# Designing a minibinder for a Poushouvirus DNA binding protein

The target is a DNA binding protein from Poushouvirus, possibly a single domain of it.

Target sequence: MDDFLLHSLGKSLRSLELCGDSLDELLLPRSAPGADGAGVAPSQMGSRPPLSIPIVDLKVETERVLCFWSGLLAQTLGVRCVESRAVAARAEFLSHWLLELEQMPWAERCASEVIAQSRLVVATVEDAGSEPVREPIELGSVREVVSWARLLGYRVSVRSAYRWISEGRLASIGEEGAAAVIRLDDLLECCGRLGKIDVAQRVC

Starting minibinder: SSARELVERVKEELREIGEEFLEEIRERRFSQREFYEMLNELFEIYKDLISRYDFSEEELDEIYEVEYRIKREFREEFRRQ

Backbone model:
Amino acid sequence: MDDFLLHSLGKSLRSLELCGDSLDELLLPRSAPGADGAGVAPSQMGSRPPLSIPIVDLKVETERVLCFWSGLLAQTLGVRCVESRAVAARAEFLSHWLLELEQMPWAERCASEVIAQSRLVVATVEDAGSEPVREPIELGSVREVVSWARLLGYRVSVRSAYRWISEGRLASIGEEGAAAVIRLDDLLECCGRLGKIDVAQRVC
Amino acid sequence: SSARELVERVKEELREIGEEFLEEIRERRFSQREFYEMLNELFEIYKDLISRYDFSEEELDEIYEVEYRIKREFREEFRRQ
């Protein structure tokens, strides 16, 4: 493999390491397939499928490509592969062993596939980031509100939100189909920064 | 500024560690397994160094290029054995 192609592969793998989580986050904001909400960015790619099929398909294919080549490399080298199938974890593995990968008879085929997938992923992540600035919703389904909380930097899951509803810590103000409806501000309050008397901020 | 100083300090620390490992490769014969273990050790050091600060993507690329060059030198020296 020539030095240009090897360098390009290295750049692609590092891009996948850095933006793999962003790809997963693009899948989380969905509360209902096919909803006519302006907040369904992946479905704005010219169709309203029940699921974000283009992004789901891109994620699945990227995982398939990276798992195949990282598995083959690990087997060939006799090293332990990563257990996670996540894009970032598999890309990190391939990047770590990049110079050994270069020696493989299939190295150029691997590079071609990984570079192509990287370009699609990066383009998709950057396109989503270039959308007009949107204000967070004030209320919505648990899934929608959790998705916005994550975009705002809070670590929270849909499971946790439903647990807090069942515990009476988070008010459900209605239902939308089978989904509970909650306020974003209420969810953020439950995320732990404001629910304790001895907040570390008083020490500072 | 101080961010530039941190990047250069990390790069220099990584180079110093790389020279120590390279001297080990030159001083004795390594099995393939021992060589892979050394590459894994360098990788863990690299991950620790880049995790100490909130480096930008460009700064991470600079540090990566140092680690990449070090691994290339290791491979060239290992092949001479």
């Amino acid at each position: 493999m020539d030095d240009f192609l090897l360098h390009s592969l290295g750049k692609s793998l590092r891009s996948l390491e850095l933006c793999g989580d962003s790809l997963d986050e693009l899948l989380l904001p969905r509360s209902a397939p096919g909803a006519d909400g302006a907040g369904v960015a992946p479905s704005q790619m010219g169709s309203r499928p029940p699921l974000s099929i283009p992004i789901v398909d891109l994620k699945v294919e990227t995982e398939r490509v990276l798992c195949f080549w990282s598995g083959l490399l690990a087997q060939t080298l006799g090293v332990r592969c990563v257990e996670s199938r996540a894009v970032a974890a598999r890309a990190e593995f391939l990047s770590h062993w990049l110079l050994e990968l270069e020696q493989m008879p299939w190295a150029e085929r691997c590079a071609s596939e990984v570079i192509a997938q990287s370009r699609l992923v990066v383009a998709t992540v950057e396109d989503a980031g270039s959308e007009p600035v949107r204000e967070p919703i004030e209320l919505g389904s648990v899934r929608e509100v959790v998705s916005w909380a994550r975009l705002l930097g809070y670590r929270v899951s849909v499971r946790s939100a439903y647990r807090w509803i069942s515990e009476g810590r988070l008010a459900s103000i209605g239902e939308e189909g089978a989904a509970a409806v909650i306020r974003l501000d209420d969810l953020l309050e439950c995320c732990g920064r404001l629910g304790k008397i001895d907040v570390a901020q008083r020490v500072c | 500024s101080s961010a530039r100083e941190l990047v250069e300090r990390v790069k220099e620390e990584l180079r110093e560690i790389g020279e120590e490992f390279l001297e080990e490769i030159r001083e004795r014969r390594f099995s393939q397994r021992e060589f892979y273990e050394m590459l894994n050790e360098l990788f863990e050091i690299y991950k620790d160094l880049i995790s100490r600060y909130d480096f930008s993507e460009e700064e991470l690329d600079e540090i990566y290029e140092v680690e990449y060059r070090i691994k290339r030198e290791f491979r060239e020296e290992f092949r001479r054995q």

Every structure here is computed rather than measured, and every statement about binding is a prediction drawn from a modeled interface.

1. What do F43H and R79K do to the starting binder? They bring a large predicted gain, and this variant becomes the incumbent. In the binder's second helix, F43 lay against target E92 and H96; H43 keeps the H96 contact. K79 grazes target Q103, where R79 had no steady partner, and binder R75 leaves target L99. A polar ring may suit the charged surroundings of position 43, but the edits share the credit.

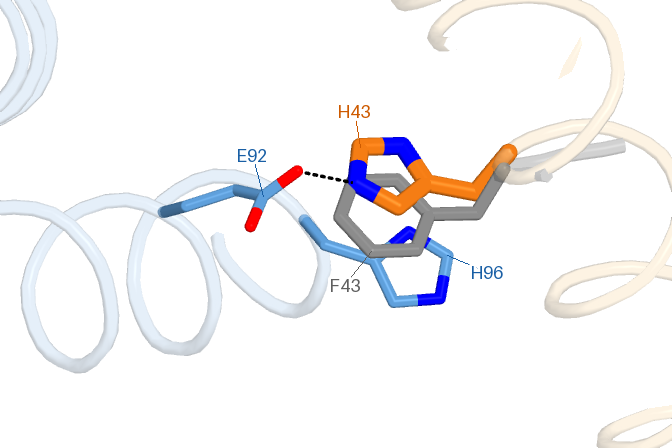
F43H beside target E92 and H96, with the old side chain in gray, the new in orange and target residues in blue. Throughout, dashed lines are the polar contacts of just the one model drawn; only those that persist from model to model count as bonds in the text.

2. What happens when S2Y and K47R are added? Computed binding goes up, and both edits are carried forward. Binder position 2, in the first helix, has no lasting target contact before or after. R47, in the second, keeps the lysine's salt bridge to target E92. Arginine's broad charged group may meet that carboxylate better, though the contacts do not establish why the pair helps.

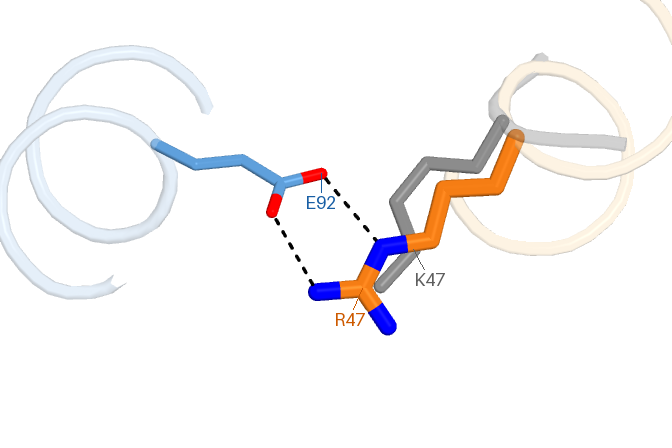
K47R beside target E92.

3. How does N40T fare? It ranks about the same, so the incumbent stays. Threonine preserves the asparagine's hydrogen bond to target H96, while its packing moves from target W97 to H96. Elsewhere, contacts with target R14, S15 and E100 appear, and binder R75 stops resting against E100. The shared hydrogen bond may be what matters at position 40.

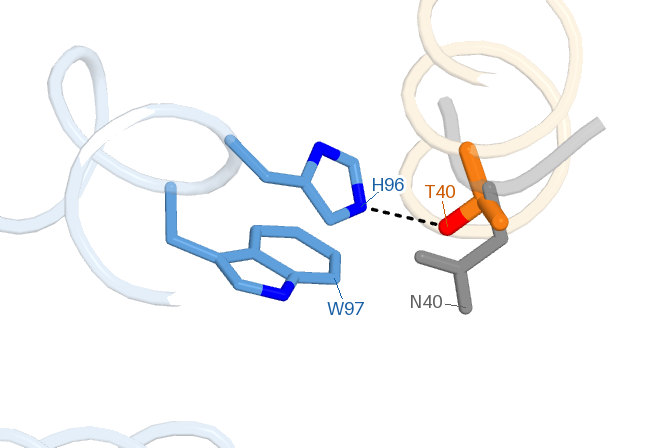
N40T with target H96 and W97.

4. And F35L together with H43R? The variant ranks far worse and cannot be placed reliably on the target. In the incumbent, F35 only brushes target E100, whereas H43 lies against target H96 and now hydrogen-bonds to E92. A long, flexible arginine may fit poorly where that ring sits, but the leucine could also contribute.

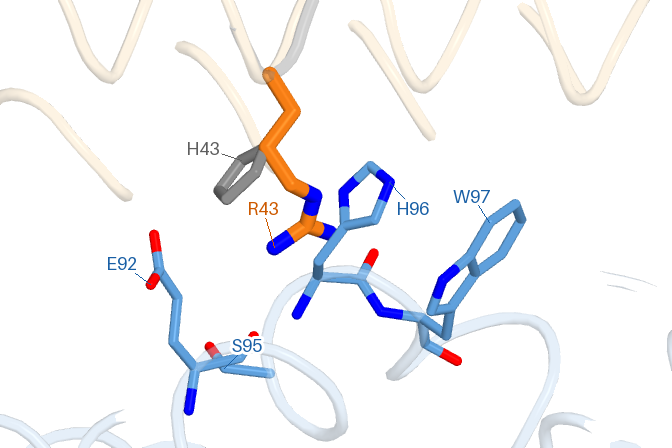
H43R, overlaid on the incumbent's pose, near target E92, S95, H96 and W97.

5. What follows from D61E and K71Y, both in the third helix? A large predicted loss, with the binder's placement left uncertain. Binder D61 had formed a salt bridge with target R14, and K71 had hydrogen-bonded to target H96, including its backbone. Glutamate keeps the charge but reaches farther, and tyrosine replaces a slender amine with a bulky ring. Either could upset these polar contacts.

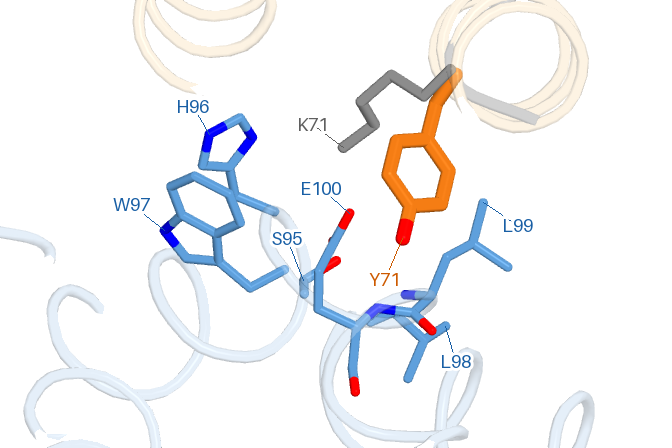
K71Y, overlaid on the incumbent's pose, near target residues S95 through E100.

6. Where do R47Y and E67T take the design? Computed binding goes down sharply, and no dependable docking emerges. Tyrosine cannot reproduce the salt bridge from binder R47 to target E92, while E67, in the third helix, only skimmed target H96. The missing charge is a plausible cause, although threonine is also less at home in a helix than glutamate.

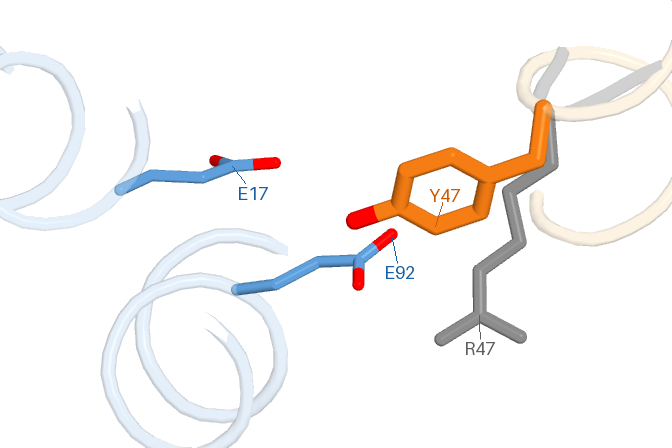
R47Y, overlaid on the incumbent's pose, near target E17 and E92.

7. What does H43Q do on its own? It is expected to reduce affinity greatly. Glutamine still touches target H96 but lacks the histidine's hydrogen bond to E92. The binder shifts, and its Y64 loses a hydrogen bond to the backbone of target S95. Polarity alone seems insufficient here: histidine's rigid ring may be what aims a polar group at E92.

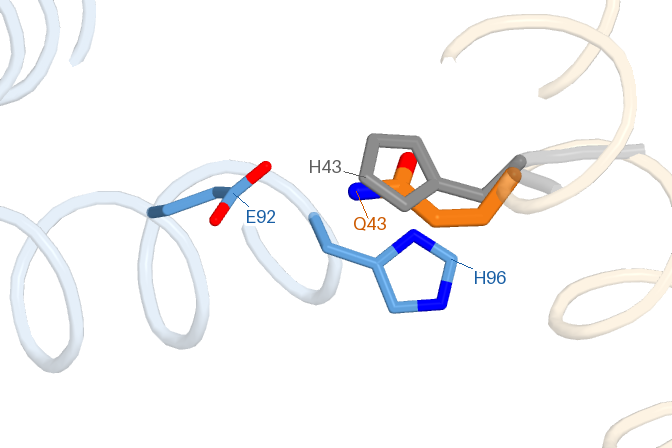
H43Q with target E92 and H96.

8. What about F55L, in the loop between the second and third helices? The ranking is essentially unchanged, and the edit is not kept. Neither side chain makes lasting contact with the target, and the binder appears to tolerate either hydrophobic residue here.

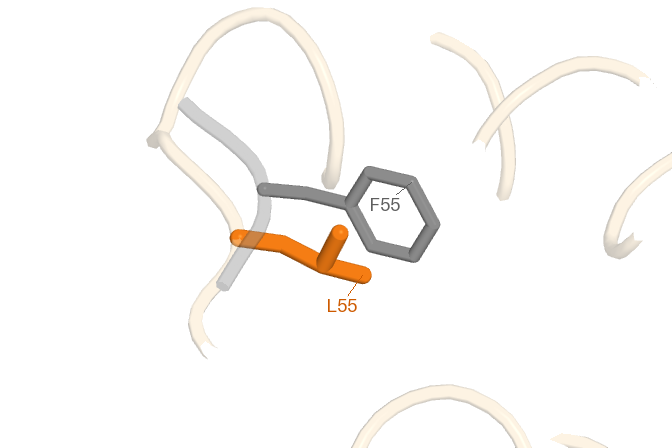
F55L, with no target residue close enough to draw.

9. How do F35D and L60I compare with the incumbent? The variant ranks worse. D35 gives up the phenylalanine's faint contact with target E100. In the third helix, L60 grazed target R14 and L18, while I60 reaches only R14. The pose moves, and binder H43 gains packing against target E92. An acid near E100 may be unwelcome, or isoleucine's branching awkward; this pair cannot tell us which.

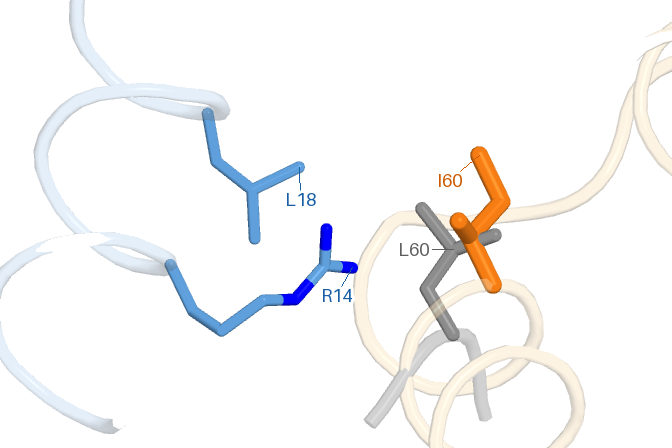
L60I beside target R14 and L18.

10. What is the effect of Y36Q, in the second helix? Computed binding goes down a long way. The tyrosine rests on a hydrophobic patch formed by target L77, V79 and W97. Glutamine still touches V79 and W97, but trades packing against L77 for a hydrogen bond to its backbone. Binder H43 also settles against target E92. These additions apparently cannot replace a broad aromatic face on a greasy surface.

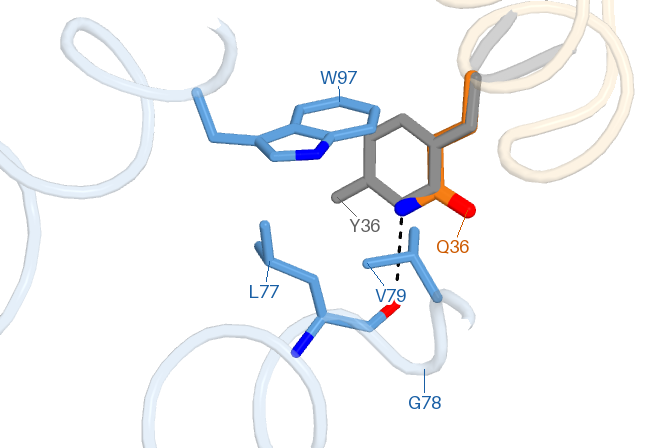
Y36Q among target L77, G78, V79 and W97.

11. What comes of E67M with R75A? The predicted loss is large, and the complex has no trustworthy arrangement. Binder E67 was marginal at target H96, but R75, later in the third helix, lay along target L99 and E100 and formed a salt bridge with E100. Alanine offers neither that reach nor that charge, making it the likelier, though unproven, cause.

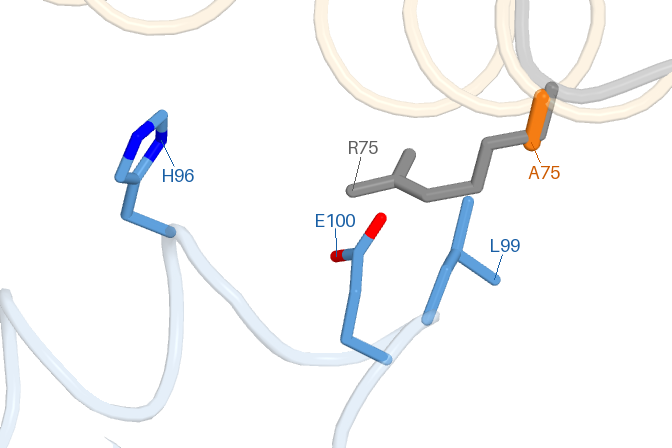
R75A, overlaid on the incumbent's pose, near target H96, L99 and E100.

12. How does R47Y behave alongside R75W? This variant ranks far worse, and its position on the target is unresolved. The edits remove the binder arginines that pair with target E92 and E100. Aromatic rings offer packing surface but no positive charge, which probably suits these acids poorly. Since R47Y also appeared in variant 6, the tryptophan's own effect remains unknown.

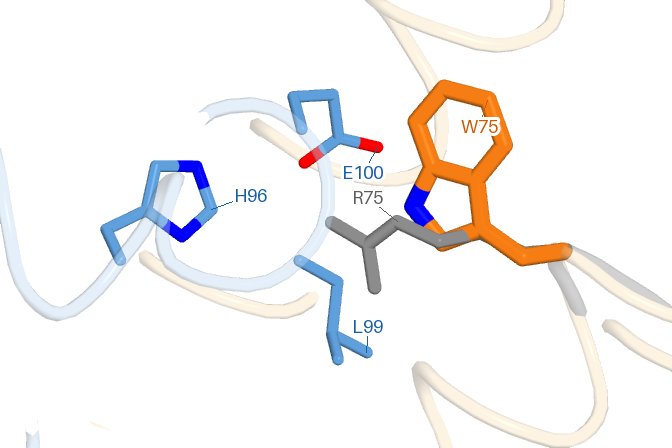
R75W, overlaid on the incumbent's pose, near target H96, L99 and E100.

13. What does Y68L do in the third helix? It is expected to enhance affinity, and the variant becomes the incumbent. Tyrosine contacted target L99, whereas leucine nestles against both L98 and L99. The binder shifts, with R75 moving its packing from target E100 to Q103. A smaller aliphatic side chain seems to fit these target leucines more closely.

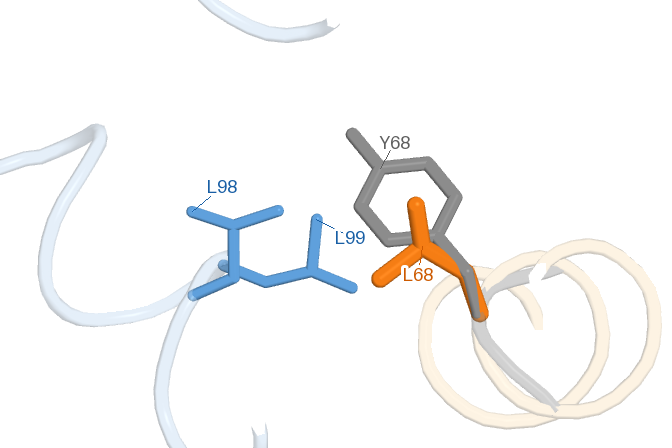
Y68L against target L98 and L99.

14. What about Y53F combined with K71P? Computed binding drops steeply, leaving no credible placement. Binder Y53 sits in a loop without a steady target partner. Proline at 71 removes the lysine that hydrogen-bonds to target H96 and is liable to kink the third helix. That makes it the stronger suspect, although neither edit is tested alone.

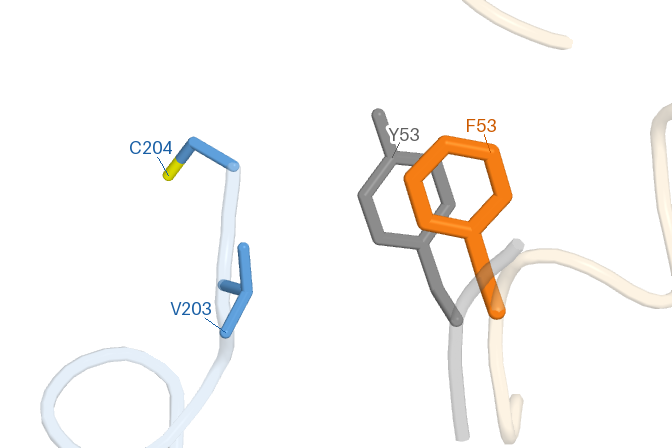
Y53F, overlaid on the incumbent's pose, near target V203 and C204.

15. How does L68W turn out? It gives a large predicted loss. Tryptophan retains target L99 but loses L98, the pose shifts, and binder R75 returns its packing from target Q103 to E100. This resembles the tyrosine arrangement. With both aromatics ranking below leucine, shape appears to count for more than hydrophobic bulk at this position.

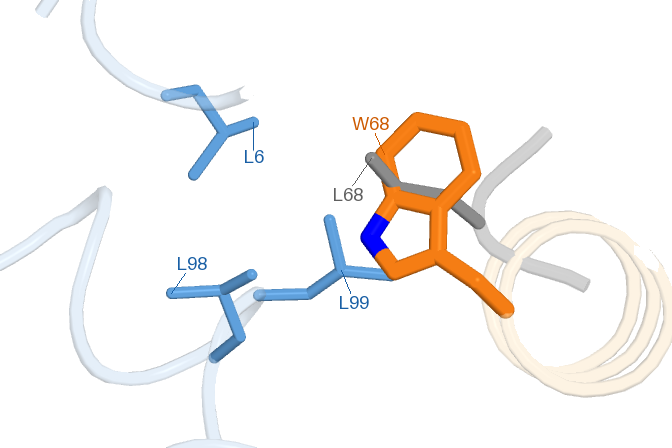
L68W near target L6, L98 and L99.

16. What happens with S56W and Y64Q? The variant ranks worse. In the binder's loop, S56 had no steady contact; W56 lies against target R150, G153, Y154 and R155, and binder Y53 also engages R155. In the third helix, Q64 keeps the tyrosine's packing against target R14 and hydrogen-bonds to R14 and S95, but loses the bond to the S95 backbone. The pose moves, with binder H43 packing against target E92. The extra surface may not repay disturbing the original site, though the edits cannot be separated.

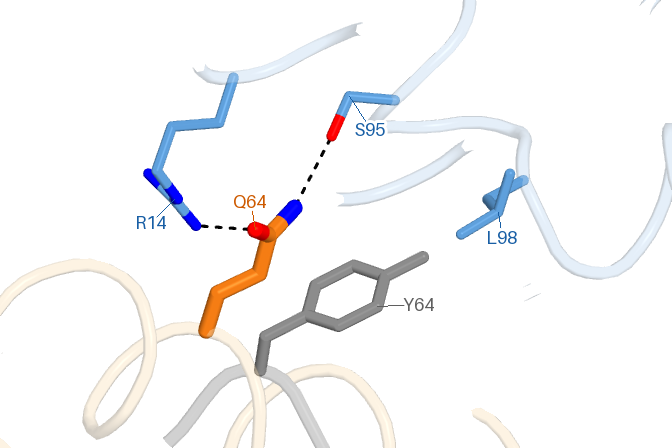
Y64Q with target R14, S95 and L98.

17. What does I70V change? Computed binding stays about level, and the incumbent remains. Neither residue at this third-helix position holds a contact with the target. The pose shifts and binder R75 loses its packing against target Q103, which suggests that this contact is dispensable.

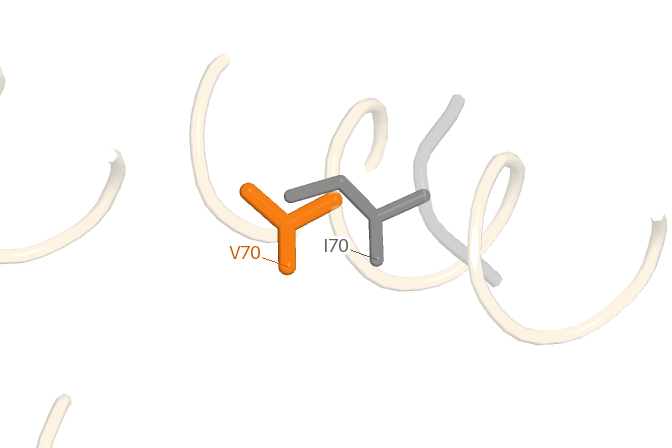
I70V, with no target residue near enough to show.

The best design is variant 13, which carries S2Y, F43H, K47R, Y68L and R79K. It ranks far better than the start, and its interface is predicted with confidence.

Final sequence: SYARELVERVKEELREIGEEFLEEIRERRFSQREFYEMLNELHEIYRDLISRYDFSEEELDEIYEVELRIKREFREEFKRQ

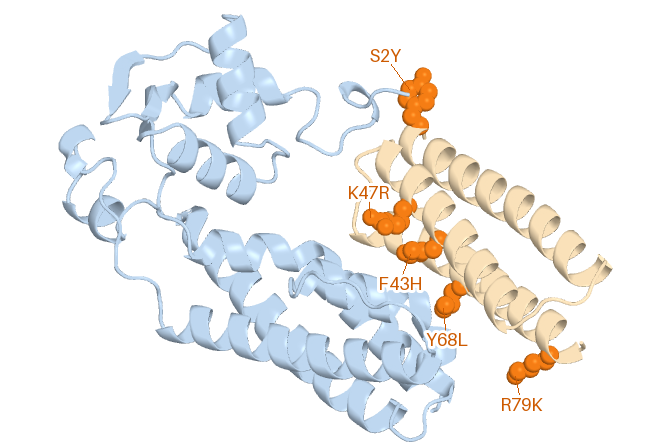
The final complex, with the target in pale blue, the binder in pale orange and side chains that differ from the start as orange spheres.

So what does this target want? The predictions favor a binder whose second and third helices match hydrophobic patches by shape and the surrounding residues by charge and hydrogen bonding. The clearest preferences, from single edits, are aromatic Y36 over target L77, V79 and W97; H43 at target E92 and H96; and compact L68 against target L98 and L99. Binder position 40 accepts asparagine or threonine, each bonding to target H96.

Paired edits lend weaker support to keeping the binder's positive R47 and R75 opposite target E92 and E100, acidic D61 opposite K11 and R14, Y64 at R14 and S95, and K71 at the H96 backbone. Binder L39 on target W97, E57 and L60 on L18, and R72 on L99 complete the modeled interface.

The predictions argue against glutamine at binder positions 36 or 43 and aromatic bulk at 68 and, less certainly, against removing the positive charges or putting proline in the third helix. Conservative edits away from the target, at 55 and 70, make little computed difference.